The target is Bacteriophage HK97-gp10 tail-component, from Rhizobium.

Target sequence: MSSDDFDRALARARQANERVEAASAKSSAANEEVLRKQDSDRSQFERFVSTLAKELAAATAKLDEARISRIKLDRPPVVGPPAANLLMEKVVGSKSISGKLSISGSSIKLKIDWDKPGDTGSLGIPECTYPLGSVEPKQVITAMIDAYTKALDQSASF

Starting binder: NLEILMFLRDKKFKIQSLELMFDELKESGGDPEQKKSLIFHAKALLEYIKKFKKKHEKKMKKEEFERIEEFIEKLENLLKKAEKL

Predicted starting complex, target first:
């Protein structure tokens, strides 16, 4: 066996080690980028919910003047995924409607329906999806008011 | 430990949410319903973190334990401030 064969084997082994190290570094960098994106989206969601709370407080007088149920924002227990709940109480008799806000990737999802499912069917409102980067509180508030109107319309038909 | 790492990341944001709620409470001038909600959620998170600490303390690295203690201190201080409003 010549020393040239030994040197070439060492060179190949060294190159293989370098490829493994580069692949490991690339994988770590990709992972860190995913985590940074998730953290950014989560921060954005929390700030959006806080801005929504302020917009709801500002909207209360207009809702009262229109004799529309107030939209209450409740943040559920801090165990579990990021979420916020909107509630309009006593929309039709004792029946309330709720909107459940949650994060999904870089989007906010809003599910609006009757707050308690046992007594009534569905309002039939498709889940809303909003991009985190462009969503405005008034879009969520409008969706809740539209749901309020739909609940009244269904009640008037009976 | 992945479980501990994910817990620390999640609870960082839950504490951020409570800190935002405190700012909202201050802007409202101490609204009773907002105050009650903030105190309820902060106490629930504090108890949950204390339970997690007790369950995993033998497995925690020094840095992870210190981070948990920081979270507990932040929540205790937040509760003290909120009760004064």
């Amino acid at each position: 066996m010549s020393s040239d064969d030994f040197d070439r084997a060492l060179a190949r082994a060294r190159q293989a080690n370098e490829r493994v190290e580069a692949a490991s570094a690339k994988s770590s960098a990709a992972n860190e980028e995913v985590l940074r994106k998730q953290d950014s989206d989560r921060s954005q969601f929390e700030r959006f919910v806080s801005t929504l709370a302020k917009e709801l407080a500002a909207a209360t007088a207009k809702l009262d003047e229109a004799r529309i149920s107030r939209i209450k924002l409740d943040r559920p227990p801090v165990v579990g995924p990021p979420a916020a709940n909107l509630l309009m109480e006593k929309v039709v008799g004792s029946k309330s409607i709720s909107g459940k806000l949650s994060i999904s990737g870089s989007s906010i999802k809003l599910k609006i329906d009757w707050d308690k499912p046992g007594d009534t069917g569905s309002l039939g409102i498709p889940e809303c999806t909003y991009p985190l980067g462009s969503v405005e509180p008034k879009q969520v508030i409008t969706a809740m008011i539209d749901a309020y109107t739909k609940a009244l319309d269904q009640s008037a038909s009976f | 430990n992945l479980e501990i790492l994910m817990f620390l990341r999640d609870k960082k944001f839950k504490i951020q949410s409570l800190e935002l709620m405190f700012d909202e409470l201050k802007e409202s001038g101490g609204d009773p319903e907002q105050k009650k909600s903030l105190i309820f959620h902060a106490k629930a998170l504090l108890e949950y973190i204390k339970k997690f600490k007790k369950k995993h303390e033998k497995k925690m690295k020094k840095e992870e334990f210190e981070r948990i203690e920081e979270f507990i201190e932040k929540l205790e201080n937040l509760l003290k401030k909120a009760e004064k409003l």

Every structure and every effect on binding here is a computed prediction, not a measurement.

## Variant 1: K11L+F13P+K14E

Problem: On binder helix 1, Lys11 grazes target Val78, and Phe13 packs against target Asp39, Arg42 and Ser43. Binder Lys14 lies near target Arg42, rests on Val78 and hydrogen-bonds to the backbone of Val78 and Gly80. Does K11L+F13P+K14E gain or lose predicted affinity against the starting reference?

Solution: It loses a great deal, and no reliable pose emerges. Proline may distort the helix, and neither lysine's replacement can donate side-chain hydrogen bonds, but these effects cannot be separated.

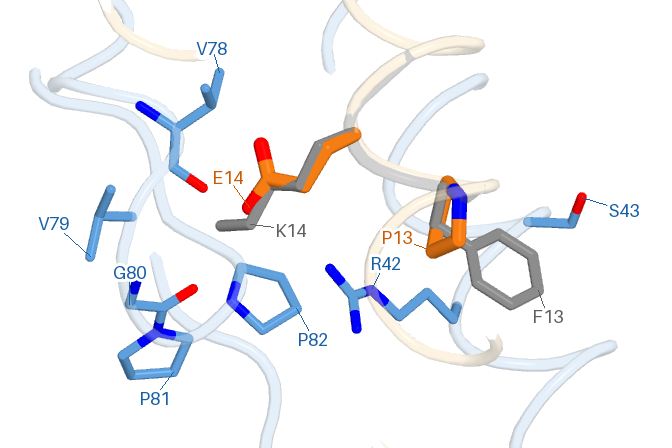
K14E and F13P laid onto the earlier design's pose near target Arg42, Ser43 and Val78 to Pro82, with old side chains gray, new ones orange and target residues blue. Dashes in these pictures mark polar contacts in a single prediction; some don't hold up in repeat predictions, and the text doesn't count them.

## Variant 2: K14L

Problem: K14L alone replaces the binder lysine that bonds to the target loop at Val78 and Gly80. Up, down or flat: where does predicted binding go?

Solution: Sharply down, with no dependable placement. Leucine removes a positive charge near target Arg42, but the lysine's backbone hydrogen bonds probably matter more than that repulsion.

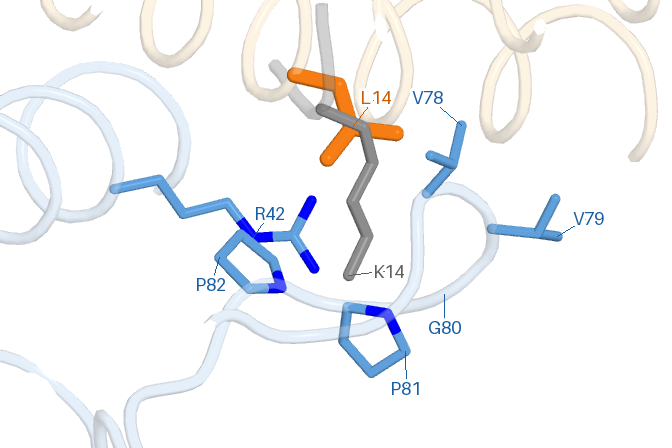
K14L beside target Arg42, Val78 and Gly80.

## Variant 3: E27D+A44E+Y48H

Problem: Binder Glu27 packs and forms a salt bridge with target Lys54. On binder helix 2, Ala44 has no consistent partner and Tyr48 rests on target Val79. Is E27D+A44E+Y48H predicted to bind more tightly or more loosely than the reference?

Solution: More loosely. The shorter Asp27 hardly reaches target Lys54, Glu44 meets target Val78, and His48 touches both valines. Binder Lys14 gains a backbone bond to target Pro77, while binder His41 loses one to Arg75. A carboxylate against valine may be a poor match, though no change is isolated.

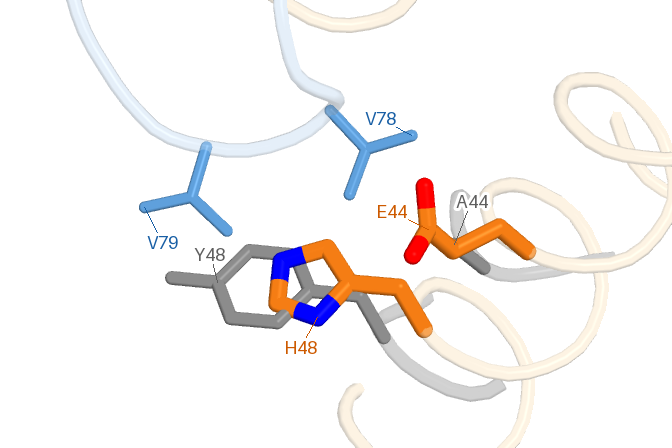
Y48H and A44E beside target Val78 and Val79.

## Variant 4: L20A

Problem: Leu20, on binder helix 1, lies against Glu46 and Ser50 of a target helix. Does L20A impair predicted binding?

Solution: Yes, severely, and the pose becomes uncertain. Alanine suits a helix well, so the likely cost is the nonpolar surface that leucine presses against the target.

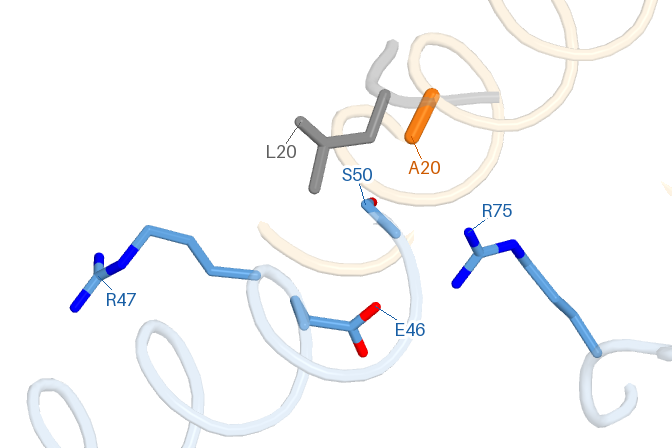
L20A facing target Glu46, Arg47 and Ser50.

## Variant 5: R9F

Problem: Binder Arg9 packs against target Leu35 and forms a salt bridge with Asp39. Tell me whether R9F gains or loses predicted affinity.

Solution: It loses heavily and has no trustworthy pose. Phenylalanine could in principle cover the leucine, but it cannot pair with aspartate, which suggests that this site needs the charge.

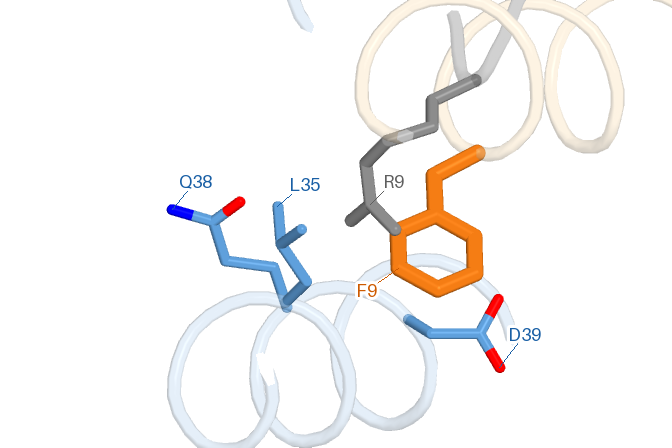
R9F near target Leu35, Gln38 and Asp39.

## Variant 6: R9L+L20Q+S37H

Problem: Binder Arg9 contacts target Leu35 and Asp39, binder Leu20 covers target Glu46 and Ser50, and Ser37 on binder helix 2 skims target Asp74. Does R9L+L20Q+S37H send predicted binding up, down or leave it flat?

Solution: Far down, without a convincing placement. Positions 9 and 20 have each proved sensitive alone, so either change could be enough. The effect of His37 remains unknown.

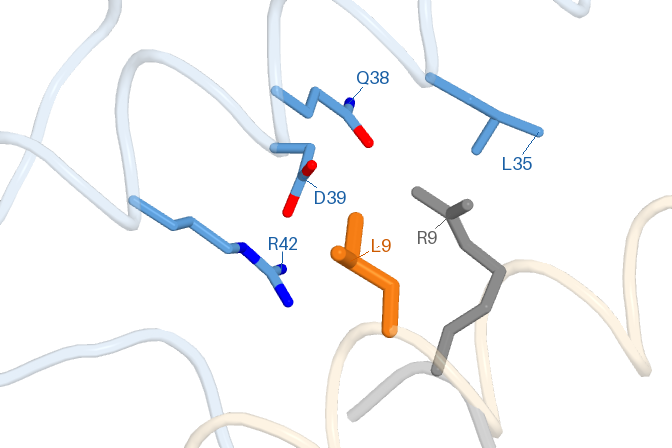
R9L near target Leu35, Asp39 and Arg42.

## Variant 7: Q16L

Problem: Gln16, on binder helix 1, hydrogen-bonds to target Ser43. Would you expect Q16L to bind more tightly or more loosely than the reference?

Solution: Much more tightly, by prediction, and it becomes the reference. Leu16 packs against target Ser43, although binder Arg9 slips off target Leu35. Leucine probably joins binder Phe13 and Leu20 in a continuous nonpolar stripe, which may be worth more than a hydrogen bond that water can also supply.

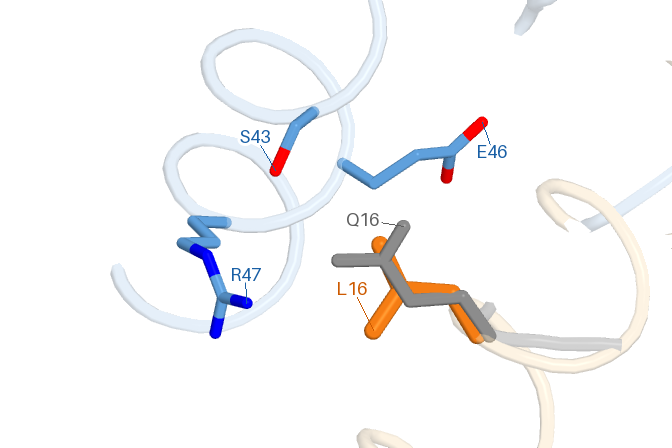
Q16L facing target Ser43, Glu46 and Arg47.

## Variant 8: L20G

Problem: With Leu16 in place, binder Leu20 touches target Glu46, Arg47 and Ser50. Is predicted binding impaired by L20G?

Solution: Yes, greatly, and no credible pose remains. Glycine may loosen the helix, but since alanine also fares badly, the missing side chain is the simpler explanation.

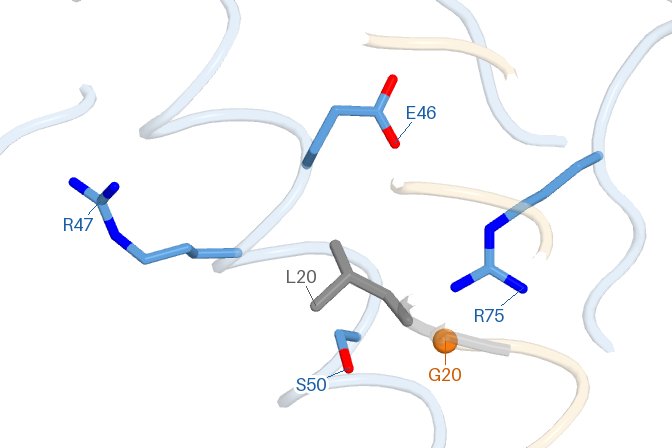
L20G facing target Glu46, Arg47 and Ser50.

## Variant 9: D10E+H41Y+E73K

Problem: Binder Asp10 forms a salt bridge with target Arg42. Binder His41 bonds to the backbone of target Arg75 and packs against Arg75 and Pro76, while Glu73 on binder helix 3 makes no lasting contact. Does D10E+H41Y+E73K gain or lose predicted affinity?

Solution: It loses affinity. Glu10 trades the salt bridge for a backbone bond to target Gly80, Tyr41 bonds to target Asp74 instead of packing, and Lys73 stays clear. Binder Leu16 adds contact with target Glu46, and binder Lys14 is no longer near Arg42. The lost bridge and lost packing are both plausible causes.

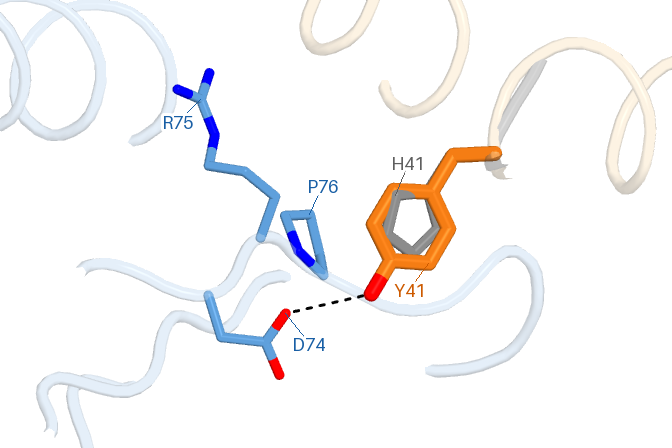
H41Y beside target Asp74, Arg75 and Pro76.

## Variant 10: D10E+E27D+Y48H

Problem: Binder Asp10 and Glu27 pair with target Arg42 and Lys54 respectively, and binder Tyr48 covers target Val78 and Val79. Answer with up, down or flat: how does D10E+E27D+Y48H affect predicted binding?

Solution: Down, by a wide margin. Asp27 keeps its salt bridge without the packing, His48 touches only target Val78, and binder Leu16 reaches target Glu46. Glu10 again leaves target Arg42 for Gly80, hinting that side-chain length matters there as well as charge, though D10E is not tested alone.

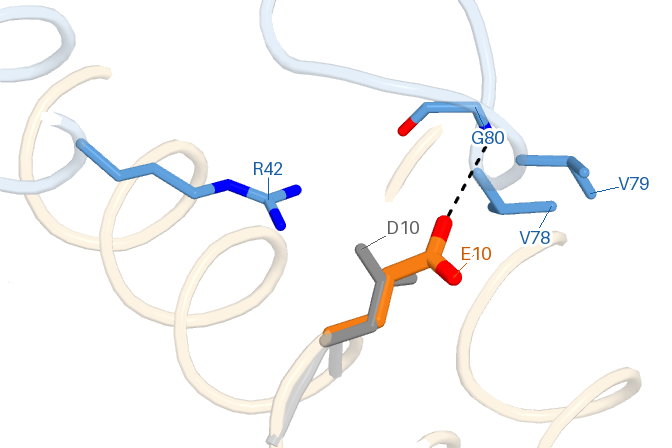
D10E near target Arg42 and Val78 to Gly80.

## Variant 11: L18A+H41Y+Y48H

Problem: Along the target loop, binder Leu18 rests on Pro76, binder His41 holds Arg75 and Pro76, and binder Tyr48 covers Val78 and Val79. Is L18A+H41Y+Y48H predicted to bind more tightly or more loosely than the reference?

Solution: More tightly, so these changes join Q16L in the reference. Ala18 loses touch with the target, Tyr41 packs against target Arg75 and Pro77, and His48 against Val78. Binder Ala44 now meets target Pro77, binder Lys14 bonds to the backbone of Pro76 in place of Gly80, and binder Ser17 loses its bond to target Glu46. The smaller Ala18 may let the loop settle differently. Since H41Y and Y48H also appear in weaker variants, the credit belongs to the combination.

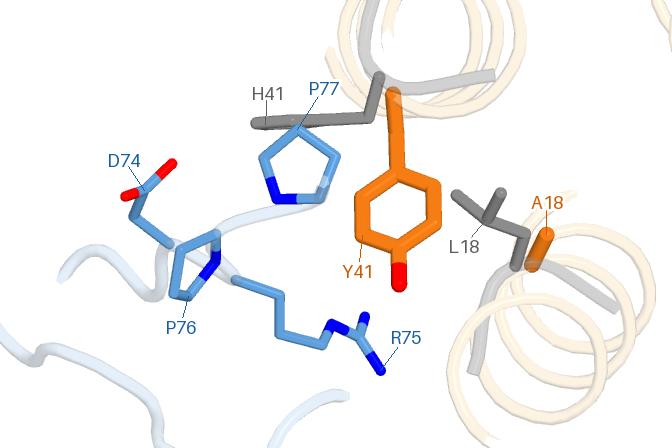
H41Y and L18A beside target Asp74 to Pro77.

## Variant 12: K11E

Problem: Binder Lys11 now hydrogen-bonds to the backbone of target Val78. Does K11E impair predicted binding?

Solution: Yes, badly. Glu11 finds no steady partner. Binder Lys14 shifts from target Pro76 and Pro77 to the Val78 backbone, and binder Ser17 regains target Glu46. Glutamate cannot donate a hydrogen bond to a backbone carbonyl, so the change probably unsettles the hold on the loop.

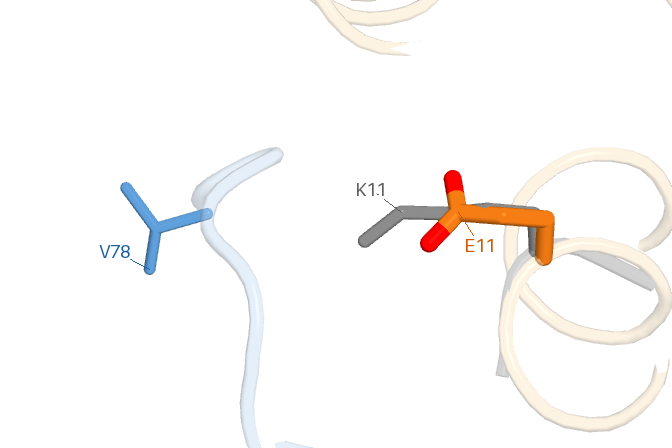
K11E beside target Val78.

## Variant 13: M21Q

Problem: Met21, on binder helix 1, lies against target Arg75. Tell me whether M21Q gains or loses predicted affinity.

Solution: Neither; it is about unchanged, and the reference keeps methionine. Gln21 packs against the same arginine, suggesting that a flexible side chain of similar length serves whether polar or not.

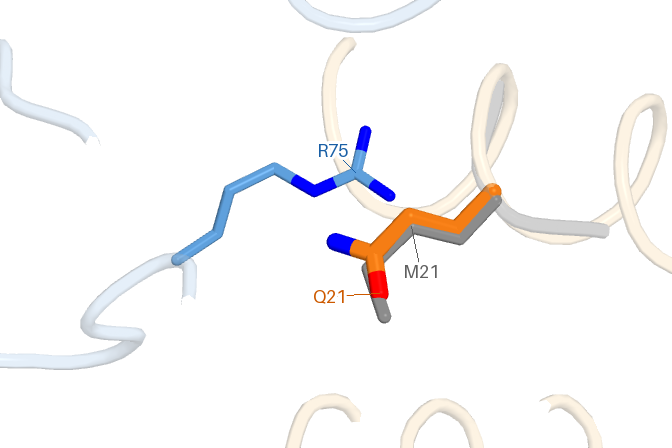
M21Q beside target Arg75.

## Variant 14: K14F+L16F+L20M

Problem: Binder Lys14, near target Arg42, bonds to the Pro76 backbone and packs against Pro77. Binder Leu16 covers target Ser43, and binder Leu20 covers target Glu46, Arg47 and Ser50. Up, down or flat: what is predicted for K14F+L16F+L20M?

Solution: Steeply down, with no reliable pose. Like leucine, phenylalanine at position 14 cannot bond to the loop through its side chain. That may suffice, although the other changes could contribute.

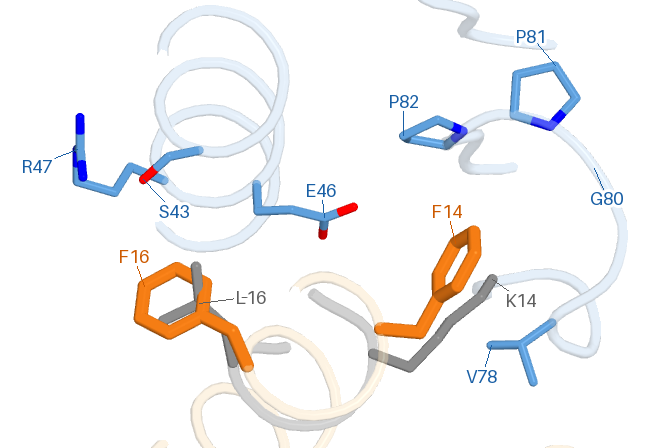
K14F and L16F near target Ser43, Glu46, Val78 and Gly80.

## Variant 15: R9L+L16F+L20H

Problem: Binder Arg9 bonds to target Gln38 and pairs with Asp39, while binder Leu16 and Leu20 lie along the target helix from Ser43 to Ser50. Would R9L+L16F+L20H be predicted to bind more tightly or more loosely?

Solution: Far more loosely, and its placement is uncertain. Losing the arginine's charge while putting rings in place of both leucines offers several possible causes.

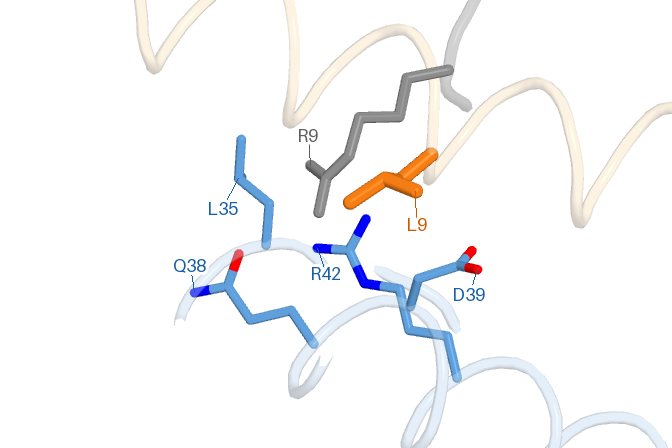
R9L near target Gln38, Asp39 and Arg42.

## Variant 16: E27T

Problem: Glu27, late in binder helix 1, packs and forms a salt bridge with target Lys54. Does E27T impair predicted binding?

Solution: No, it stays about level, and the reference is retained. Thr27 only brushes target Lys54, and binder Leu16 loses contact with target Ser43. Binder Asp23 takes over the salt bridge, which may explain the tolerance.

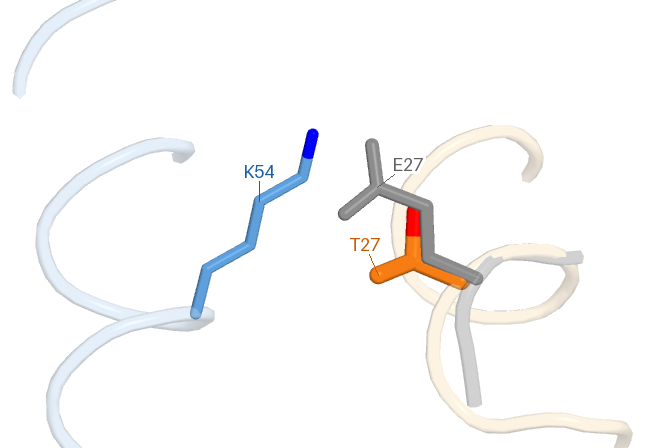
E27T beside target Lys54.

## Variant 17: L16F+L20M+L45Y

Problem: Binder Leu16 packs against target Ser43, and binder Leu20 against target Glu46, Arg47 and Ser50. Leu45 on binder helix 2 grazes target Pro77 and Val78. Does L16F+L20M+L45Y gain or lose predicted affinity?

Solution: It loses substantially. Phe16 moves to target Glu46 and Arg47, Met20 keeps the leucine's partners, and Tyr45 bonds to the target's Pro76 backbone. Binder Ser17 and Tyr41 gain hydrogen bonds, but binder Lys14 loses target Pro76 and Pro77, and binder Ala44 loses Pro77. The added bulk may displace the loop, though no single change can be blamed.

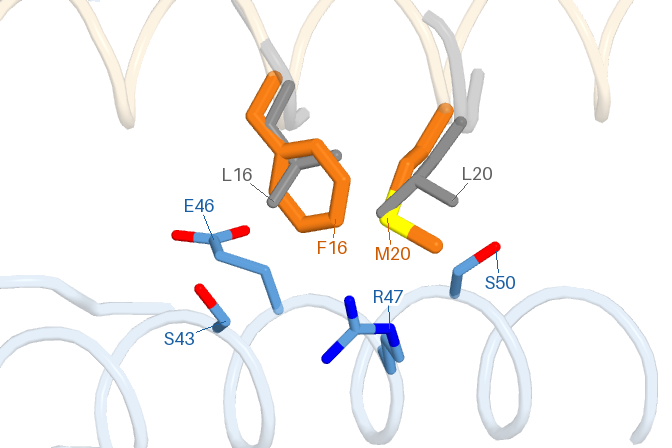
L20M and L16F facing target Ser43, Glu46, Arg47 and Ser50.

## Variant 18: D10M+L20M+E24S

Problem: Binder Asp10 pairs with target Arg42, and binder Leu20 covers target Glu46, Arg47 and Ser50. Binder Glu24 bonds to target Ser50, packs against Ser50 and Lys54, and pairs with Arg75. Is predicted binding up, down or flat with D10M+L20M+E24S?

Solution: Far down. Met10 moves to target Gly80 and Pro81, Met20 keeps its position's contacts, and Ser24 has no steady partner. Binder Arg9 now lies near the like-charged target Arg42, binder Lys14 shifts along the loop, and binder Met21 and Glu27 lose packing. Leaving both target arginines without their acidic partners is a likely, but unisolated, cause.

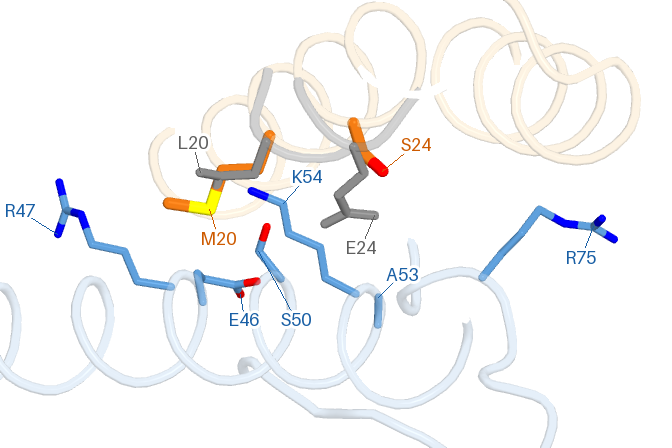
L20M and E24S near target Glu46, Ser50, Lys54 and Arg75.

## What this target wants

The best design is variant 11, carrying Q16L+L18A+H41Y+Y48H. It has a confidently modelled interface and is predicted to bind far better than the start.

Final binder: NLEILMFLRDKKFKILSAELMFDELKESGGDPEQKKSLIFYAKALLEHIKKFKKKHEKKMKKEEFERIEEFIEKLENLLKKAEKL

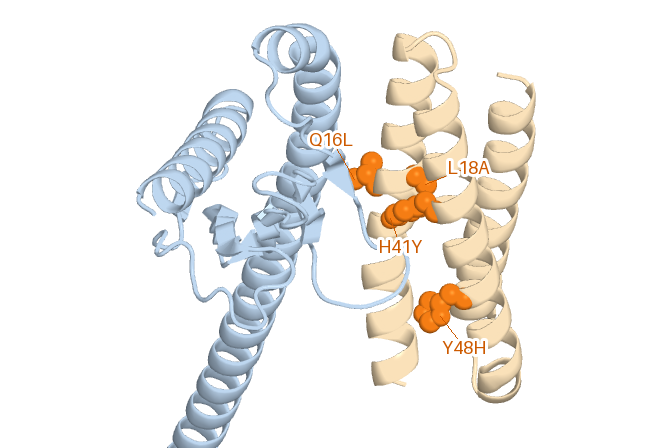
The whole final complex, with the target pale blue, the binder pale orange and the side chains that differ from the start as orange spheres.

Along the target helix, the predictions favor a nonpolar stripe of binder Phe13, Leu16 and Leu20, with the leucines best supported by single changes. Charged residues flank it: binder Arg9 and Lys12 pair with target Asp39, binder Asp10 with target Arg42, and binder Glu24 with target Arg75. Of these, only Arg9 is tested alone.

At the target loop from Arg75 to Val78, the predictions favor binder Lys11 and Lys14 as donors to the backbone, together with the combination of a small Ala18 and the rings of Tyr41 and His48. Binder positions 21 and 27 are more forgiving, accepting glutamine and threonine respectively.

The predictions disfavor shrinking binder Leu20, making Arg9 or Lys14 nonpolar, and reversing the charge of Lys11. Replacing binder Asp10 or enlarging Leu16 to phenylalanine also looks unpromising, though that evidence comes only from combined changes.